# A Nanobody on a Bacterial Aldolase/Lyase-Type Domain: Reading an Interface Change by Change

The surface covered here is a largely apolar patch of helix and neighboring loop and strand, interrupted by a few polar and charged groups. It belongs to a bacterial HpcH/HpaI aldolase/citrate lyase domain-containing protein, and the binder is a nanobody, which reaches it mainly through its loops CDR2 and CDR3.

Target sequence: MLTSPLRLLFITNQPEVAAYVCARGVDRVFVDLEVLGKHERQGHLDTVISRHSLADVTRVRESVPPGKLLVRVNPVNPGSAEEVDEVLRRGADVVMLPMFRTPAEVETFCALVAGRARVCLLVETLGAMESLGRFSGCAASTRSTSG

Starting binder sequence: QVQLQESGGGLVQAGGSLTLSCAVSGLTFSNYIFGWFRQAPGKEREFVAAIFGLTGITYYTDSVKGRFTISRDNAKNTVFLQMNSLKPEDTAVYYCAAESIFSVTVFTEPEDMRYWGQGTQVTVSS

Predicted starting complex, target first:
Amino acid sequence: MLTSPLRLLFITNQPEVAAYVCARGVDRVFVDLEVLGKHERQGHLDTVISRHSLADVTRVRESVPPGKLLVRVNPVNPGSAEEVDEVLRRGADVVMLPMFRTPAEVETFCALVAGRARVCLLVETLGAMESLGRFSGCAASTRSTSG
Amino acid sequence: QVQLQESGGGLVQAGGSLTLSCAVSGLTFSNYIFGWFRQAPGKEREFVAAIFGLTGITYYTDSVKGRFTISRDNAKNTVFLQMNSLKPEDTAVYYCAAESIFSVTVFTEPEDMRYWGQGTQVTVSS
Repeated sequence: MLTSPLRLLFITNQPEVAAYVCARGVDRVFVDLEVLGKHERQGHLDTVISRHSLADVTRVRESVPPGKLLVRVNPVNPGSAEEVDEVLRRGADVVMLPMFRTPAEVETFCALVAGRARVCLLVETLGAMESLGRFSGCAASTRSTSG
Repeated sequence: QVQLQESGGGLVQAGGSLTLSCAVSGLTFSNYIFGWFRQAPGKEREFVAAIFGLTGITYYTDSVKGRFTISRDNAKNTVFLQMNSLKPEDTAVYYCAAESIFSVTVFTEPEDMRYWGQGTQVTVSS
């Protein structure tokens, strides 16, 4: 049985913080563009929802070594093609799909990325779990990483 | 046990056509992406084409666009590669490969594919 290595992710949109944590051994800096559906998922009305932008991807890219920039995009929606293209143009090394429920959404997303970056899947819905069978334990992320 | 078996390779003259088949067993077709890769003598294995098992969306490397068509028959658990307008530079061993859509990261990279066939030789004479 092969044991997957533990990867440390650090969420920030601050380039100085990103550079600092990368120098300290963080595996990936995490820029979070997901906004769709977040309000529905919070059990309390949080007055603070993490909000990062496409501009943050560009700024953080400048401070993060190749291979270490992860961007979470929105769930598959009519604007996904443009969002994925913009995120890739700005240098994302890994693109994470949240809140997927069906294999068709995964296929659509993979096709949008088209091999231009690594795809990481976040398993967080009942439909996603049923599609995978028993693949739990991808805390911080359910990853579709090489090997 | 998952098995992929290619067939249909052979010798063909430049400008000719050939159809490769990949018989697939031991997996749920709609949960997988299928690819054709090729390896010419002395070169690394390279991506040719892919098809998603559920939606049928396809993707091709630039050098084969317009000449090659990947397709599948879910009822027969078979993936096909129709190769037209063949060139000598298409000479290679062609491999069928598969990976779960939930595990794949970069479907154009050979190291991201878990299951492989044994390969079938395609030789294009000038």

Both chains are numbered sequentially as shown. No experiment stands behind what follows: every structure and every binding outcome was computed.

In the starting model, the binder's CDR2 lay along target residues Pro103 to Ala114, with Glu107 as its polar anchor. In CDR3, binder Phe102 sat among target Phe100, Pro103, Val106, Leu121, Ser131 and Leu132. Each variant below was compared with the running best, the best-ranked design up to that point, which at first was the starting design.

## 1. Y59K + S103D + T108A

Binder Tyr59, in CDR2, packed against target Ala114. In CDR3, Ser103 had no steady partner and Thr108 only brushed Gly115. Scoring of Y59K + S103D + T108A against the target placed it, by prediction, far below the running best, so the starting design stayed. The model settled on no reliable pose, leaving no new contacts to read. One likely factor is Lys59, whose charge suits apolar Ala114 poorly.

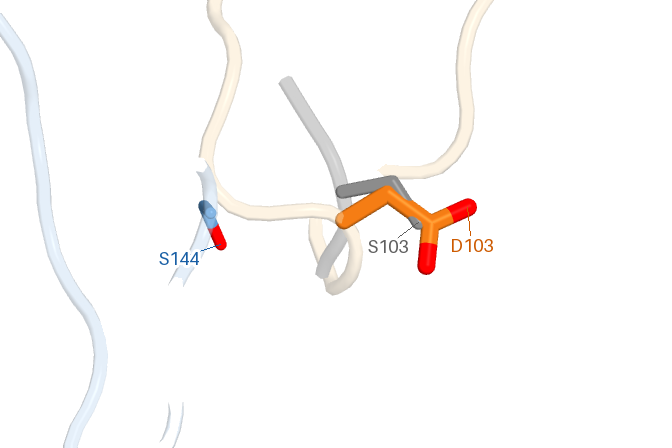
S103D, new side chain in orange over the old one in gray, laid onto the earlier design's pose, with target Ser144 in blue. Each close-up shows one of several predicted models, with close polar atoms joined by dashes; the text follows the consensus of the predictions, so the two can differ.

## 2. F52A + L54I

Both changes fell in CDR2. Phe52 packed on target Glu107, Cys110 and Ala111; Leu54 packed on Pro103 and Ala104, while its backbone hydrogen-bonded to Glu107. After F52A + L54I, the binder was predicted to hold on to the target far more loosely than the running best did, and the starting design was kept. No dependable pose emerged. Alanine is much smaller than phenylalanine, so lost contact area at position 52 probably contributed.

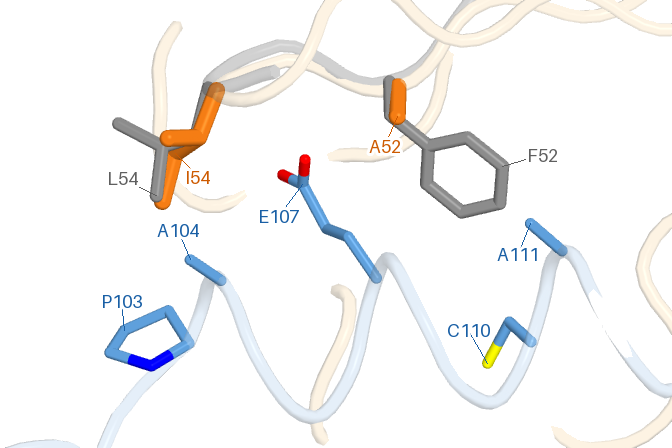
F52A and L54I beside target Pro103, Ala104, Glu107, Cys110 and Ala111.

## 3. L54I + T105I

L54I returned, this time with a change in CDR3, where the backbone of Thr105 hydrogen-bonded to the backbone of target Val119. With L54I + T105I installed, the binder was predicted to prove an inferior one, and the starting design remained the running best. Again the pose was uncertain. Ile105 still has the backbone groups for that bond, so the contacts do not explain the drop, and the two changes cannot be separated.

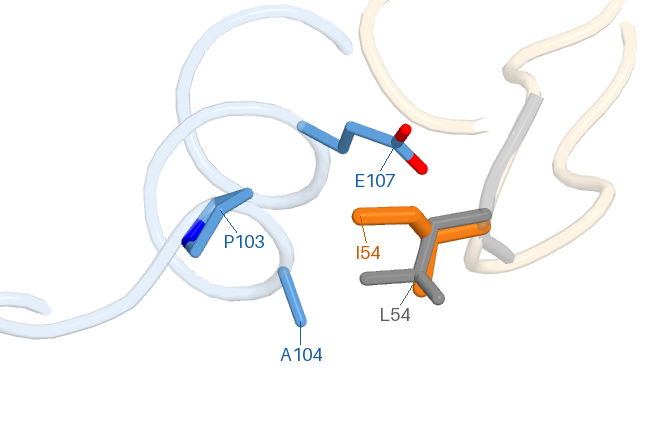
L54I beside target Pro103, Ala104 and Glu107.

## 4. I57H + Y59W + F102L

Ile57 packed on target Ala111 and Tyr59 on Ala114, both from CDR2. Phe102, in CDR3, filled the pocket lined by Phe100, Val106, Leu121 and Leu132. Once the I57H + Y59W + F102L variant was adopted, the binder was predicted to bind the target much more loosely, so the starting design stayed in place. No trustworthy contacts could be read. Leucine lacks the aromatic ring of Phe102, which may be part of the cause.

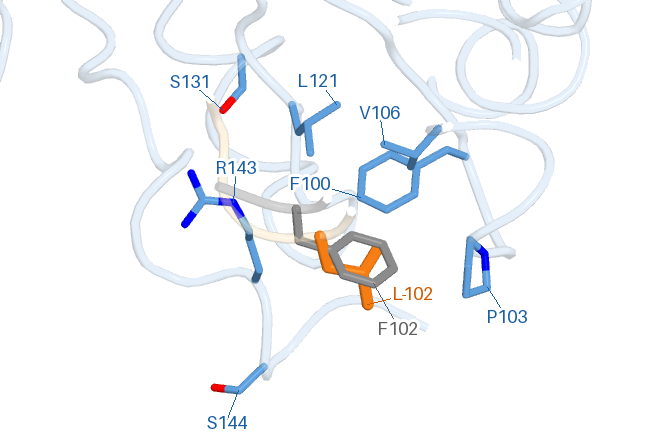
F102L beside target Phe100, Pro103, Val106, Leu121, Ser131, Arg143 and Ser144.

## 5. L54I + I101R + F102M

Here L54I was joined by two CDR3 changes. Ile101 packed on target Pro103, Val106 and Glu107, next to Phe102 in its pocket. Basically, L54I + I101R + F102M pushed predicted binding sharply downward, and the starting design was retained. The pose was unreliable once more. Arginine might have been expected to attract Glu107, but its charge probably fits poorly beside Pro103 and Val106.

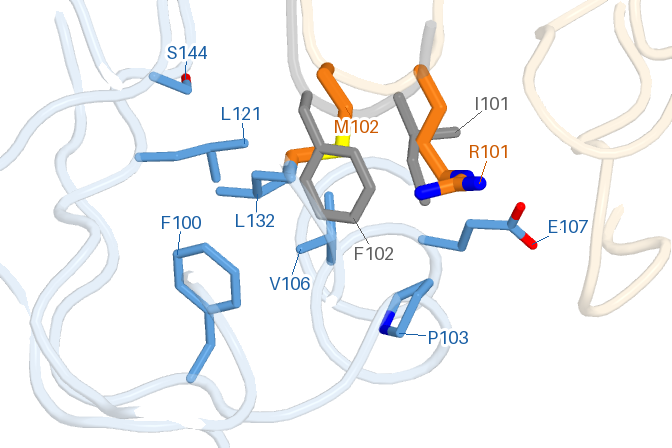
I101R and F102M beside target Phe100, Pro103, Val106, Glu107, Leu121, Leu132 and Ser144.

## 6. N31W + L54K + V104S

Asn31, in CDR1, had no steady contact, and Val104, in CDR3, only grazed target Val119. Leu54 was the main contact residue of the three, lying on Pro103 and Ala104. Scoring of N31W + L54K + V104S against the target placed it, by prediction, far below the running best; the starting design stayed. The model gave no clear pose. Lysine could in principle pair with Glu107, but it gives up leucine's apolar character beside Pro103 and Ala104, a plausible cost.

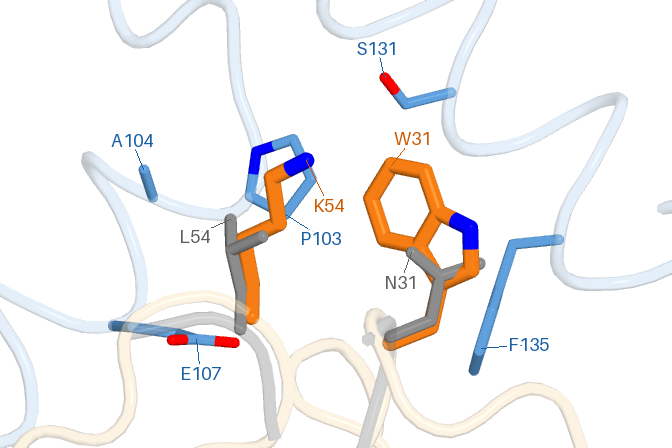
N31W and L54K beside target Pro103, Ala104, Glu107, Ser131 and Phe135.

## 7. F102L + T105G + F107L

All three changes fell in CDR3: Phe102 in its apolar pocket, Thr105 with its backbone bond to target Val119, and Phe107 against Ala114. After F102L + T105G + F107L, the binder was predicted to hold on to the target far more loosely than the running best did, so the starting design carried on. No pose could be relied upon. Two aromatic rings were removed at once, which probably cost contact, though their shares are unknown.

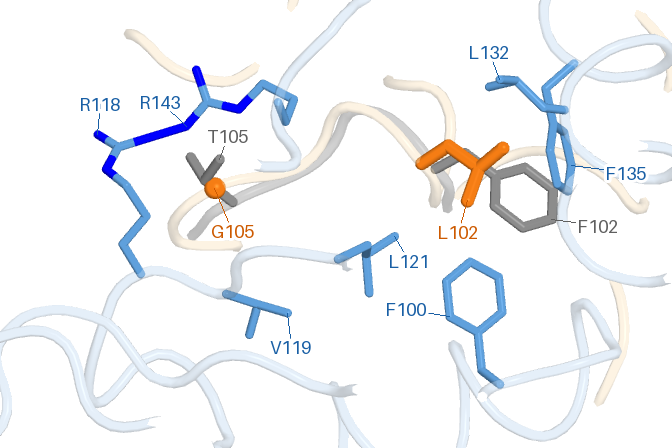
F102L and T105G beside target Phe100, Arg118, Val119, Leu121, Leu132, Phe135 and Arg143.

## 8. N31A + V106N

Asn31 had no steady partner, while Val106, in CDR3, packed on target Gly115 and Arg118. With N31A + V106N installed, the binder was predicted to prove a superior one, and this variant became the running best. Ala31 now packed on Phe135. Asn106 kept its contact with Gly115, and its side chain hydrogen-bonded to that residue's backbone. The likely gain is polarity: asparagine can make a hydrogen bond that valine's side chain cannot.

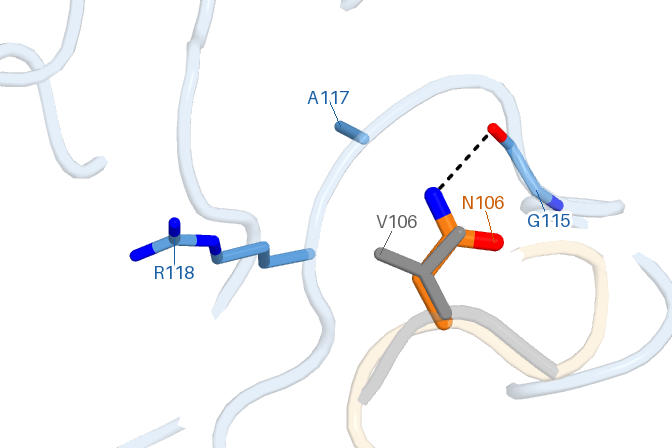
V106N beside target Gly115, Ala117 and Arg118.

## 9. A31G + L54S + G56A

Ala31 packed on target Phe135, Leu54 on Pro103 and Ala104, and Gly56 touched Glu107 only lightly. Once the A31G + L54S + G56A variant was adopted, the binder was predicted to bind the target more tightly, and it became the running best. Gly31 made only fleeting contacts and Ala56 changed little. Ser54 gave up the apolar packing but kept its backbone bond to Glu107 and added one from its side chain. That added polar bond may explain the gain.

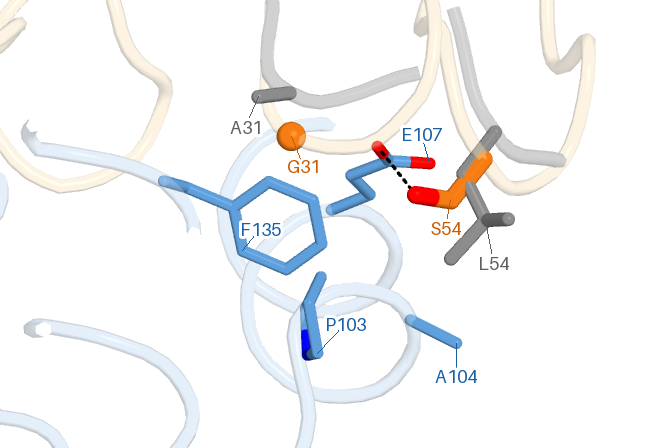
A31G and L54S beside target Pro103, Ala104, Glu107 and Phe135.

## 10. Y59L + S100I + F102Y

Tyr59 packed on target Ala114, Ser100 barely met Phe135, and Phe102 still filled its pocket. Basically, Y59L + S100I + F102Y pushed predicted binding upward, and the variant became the running best. Leu59 shifted to Ala111, and Ile100 packed on Phe135. Tyr102 kept most of its neighbors, though not Leu121, and hydrogen-bonded to Ser131. Tyrosine retains an aromatic ring while adding a hydroxyl, a likely advantage here.

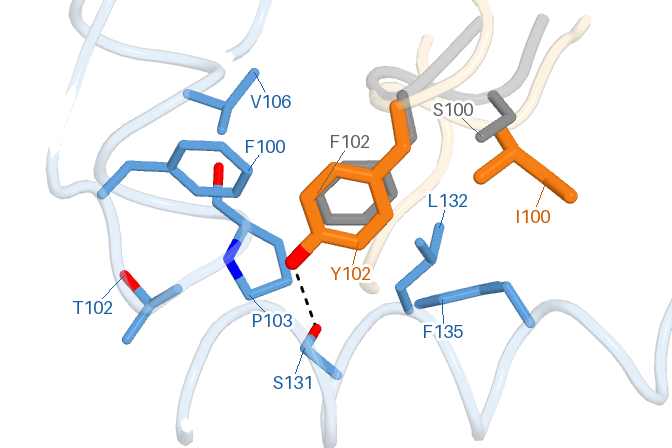
S100I and F102Y beside target Phe100, Thr102, Pro103, Val106, Ser131, Leu132 and Phe135.

## 11. Y102M + N106Q

Tyr102 combined pocket packing with its bond to target Ser131; Asn106 was bonded to the backbone of Gly115. Scoring of Y102M + N106Q against the target placed it, by prediction, below the running best, which did not change. Met102 lost Pro103, Val106 and the Ser131 bond. Gln106 kept its bond and also reached Ala117 and Arg118, while Thr108 gained a bond to Gly115. Methionine has neither ring nor hydroxyl, so position 102 is the likelier weak point.

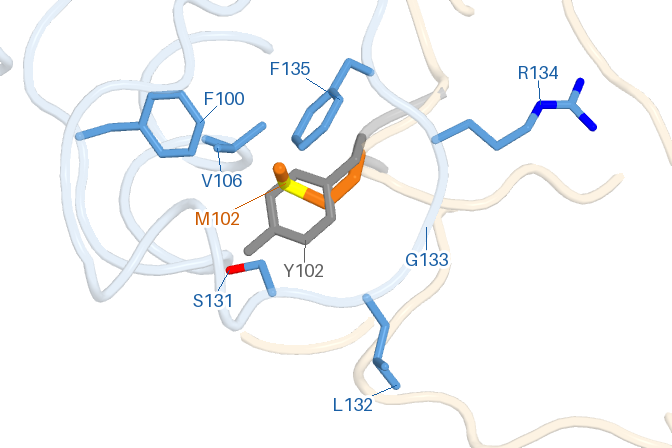
Y102M beside target Phe100, Val106, Ser131, Leu132, Gly133, Arg134 and Phe135.

## 12. S54E + L59D + I100L

Ser54 was bonded to target Glu107, Leu59 packed on Ala111, and Ile100 packed on Phe135. After S54E + L59D + I100L, the binder was predicted to hold on to the target far more loosely than the running best did, so the previous design was kept. The pose could not be trusted. Glu54 would bring a negative charge toward the like-charged Glu107, a probable source of repulsion.

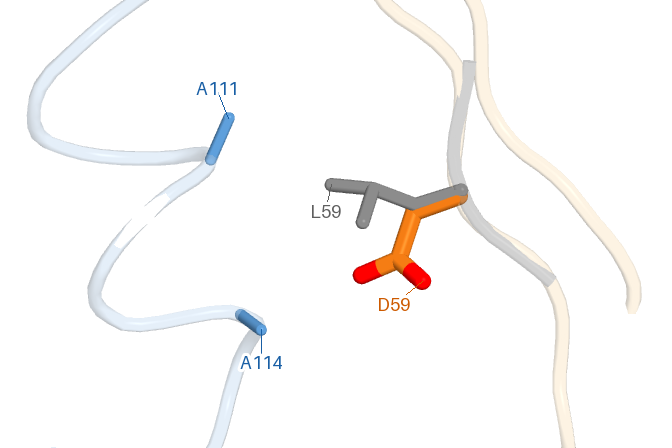
L59D, laid onto the earlier design's pose, beside target Ala111 and Ala114.

## 13. L59F + Y102L + F107W

Leu59 packed on target Ala111, Tyr102 held its pocket and the Ser131 bond, and Phe107 packed on Cys110 and Ala114. With L59F + Y102L + F107W installed, the binder was predicted to prove a far inferior one, and the running best stood. Phe59 and Trp107 both made contact, but Leu102 lost the Ser131 bond and Asn106 lost its hold on Gly115. Leucine's lack of a hydroxyl accounts for the first loss; the cause of the second is unclear.

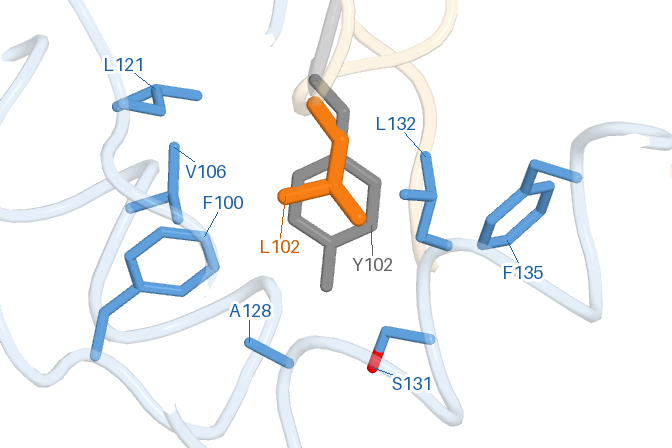
Y102L beside target Phe100, Val106, Leu121, Ala128, Ser131, Leu132 and Phe135.

## 14. Y102P + N106F

The same two CDR3 anchors were altered: Tyr102 in its pocket and Asn106 at target Gly115. Once the Y102P + N106F variant was adopted, the binder was predicted to bind the target much more loosely, leaving the running best in place. No firm pose resulted. Neither new side chain can form the hydrogen bond that the old one made, which probably mattered.

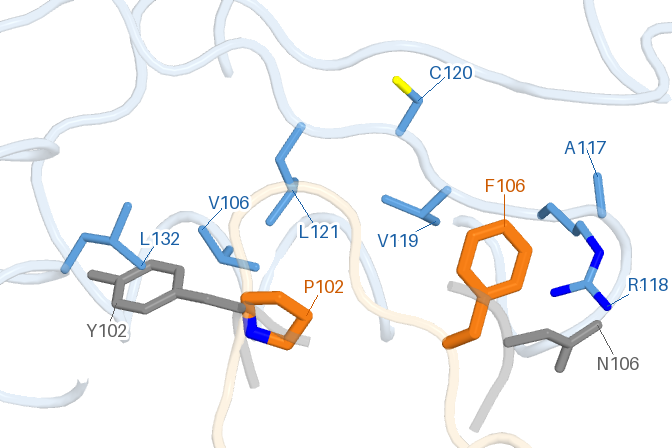
Y102P and N106F, laid onto the earlier design's pose, beside target Val106, Ala117, Arg118, Val119, Cys120, Leu121 and Leu132.

## 15. G31V + Y102L

Gly31 only skimmed target Pro103, Glu107 and Phe135, whereas Tyr102 was central to the interface. Basically, G31V + Y102L pushed predicted binding downward, and the running best was unchanged. Val31 found no steady partner. Leu102 kept Phe100, Val106, Leu132 and Phe135 but lost the Ser131 bond, as expected without a hydroxyl. Ser54's side-chain bond to Glu107 also disappeared, while the backbone of Gly53 gained one.

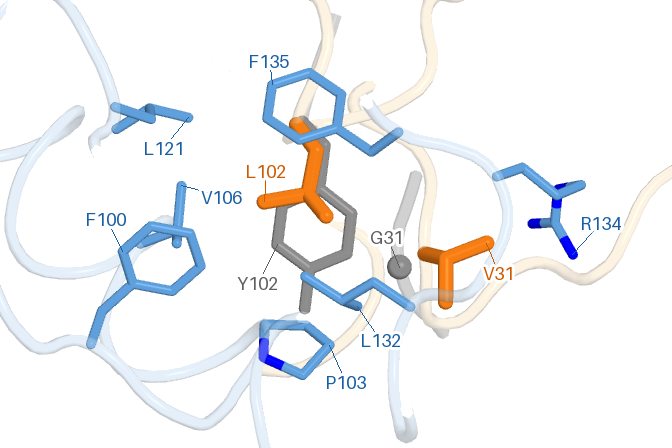
G31V and Y102L beside target Phe100, Pro103, Val106, Leu121, Leu132, Arg134 and Phe135.

## The best design and what this target wants

The best-ranked design was the Y59L + S100I + F102Y variant, built on the two earlier advances. It was predicted to bind far more tightly than the starting design.

Final binder sequence: QVQLQESGGGLVQAGGSLTLSCAVSGLTFSGYIFGWFRQAPGKEREFVAAIFGSTAITLYTDSVKGRFTISRDNAKNTVFLQMNSLKPEDTAVYYCAAEIIYSVTNFTEPEDMRYWGQGTQVTVSS

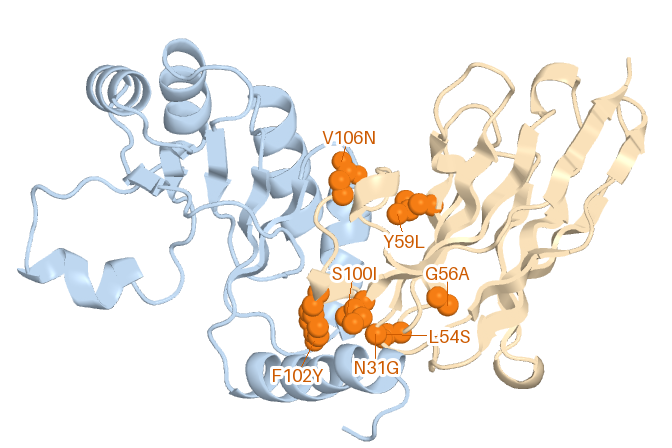
The whole final complex, target in pale blue and binder in pale orange, with side chains that differ from the start as orange spheres.

The predictions favor an aromatic residue at binder position 102, best of all tyrosine, which fills the apolar pocket and bonds to Ser131. Leucine, methionine and proline there always accompanied a drop, though never as lone changes. At position 106, a polar side chain able to bond to Gly115's backbone looks preferable; asparagine served well, phenylalanine did not, and glutamine kept the bond within a weaker pair.

Near Glu107, position 54 seems to want a small polar residue such as serine; variants with isoleucine, lysine or glutamate there all fell. Facing Ala111 and Ala114, position 59 is best kept uncharged, with leucine the favored choice. Isoleucine at position 100 suits Phe135, and a small residue at position 31 appears sufficient.

Phe52, Ile57, Ile101, Thr105 and Phe107 are best left alone, since every variant that altered one of them ranked lower. Because changes were always made together, these remain leanings, not proven rules.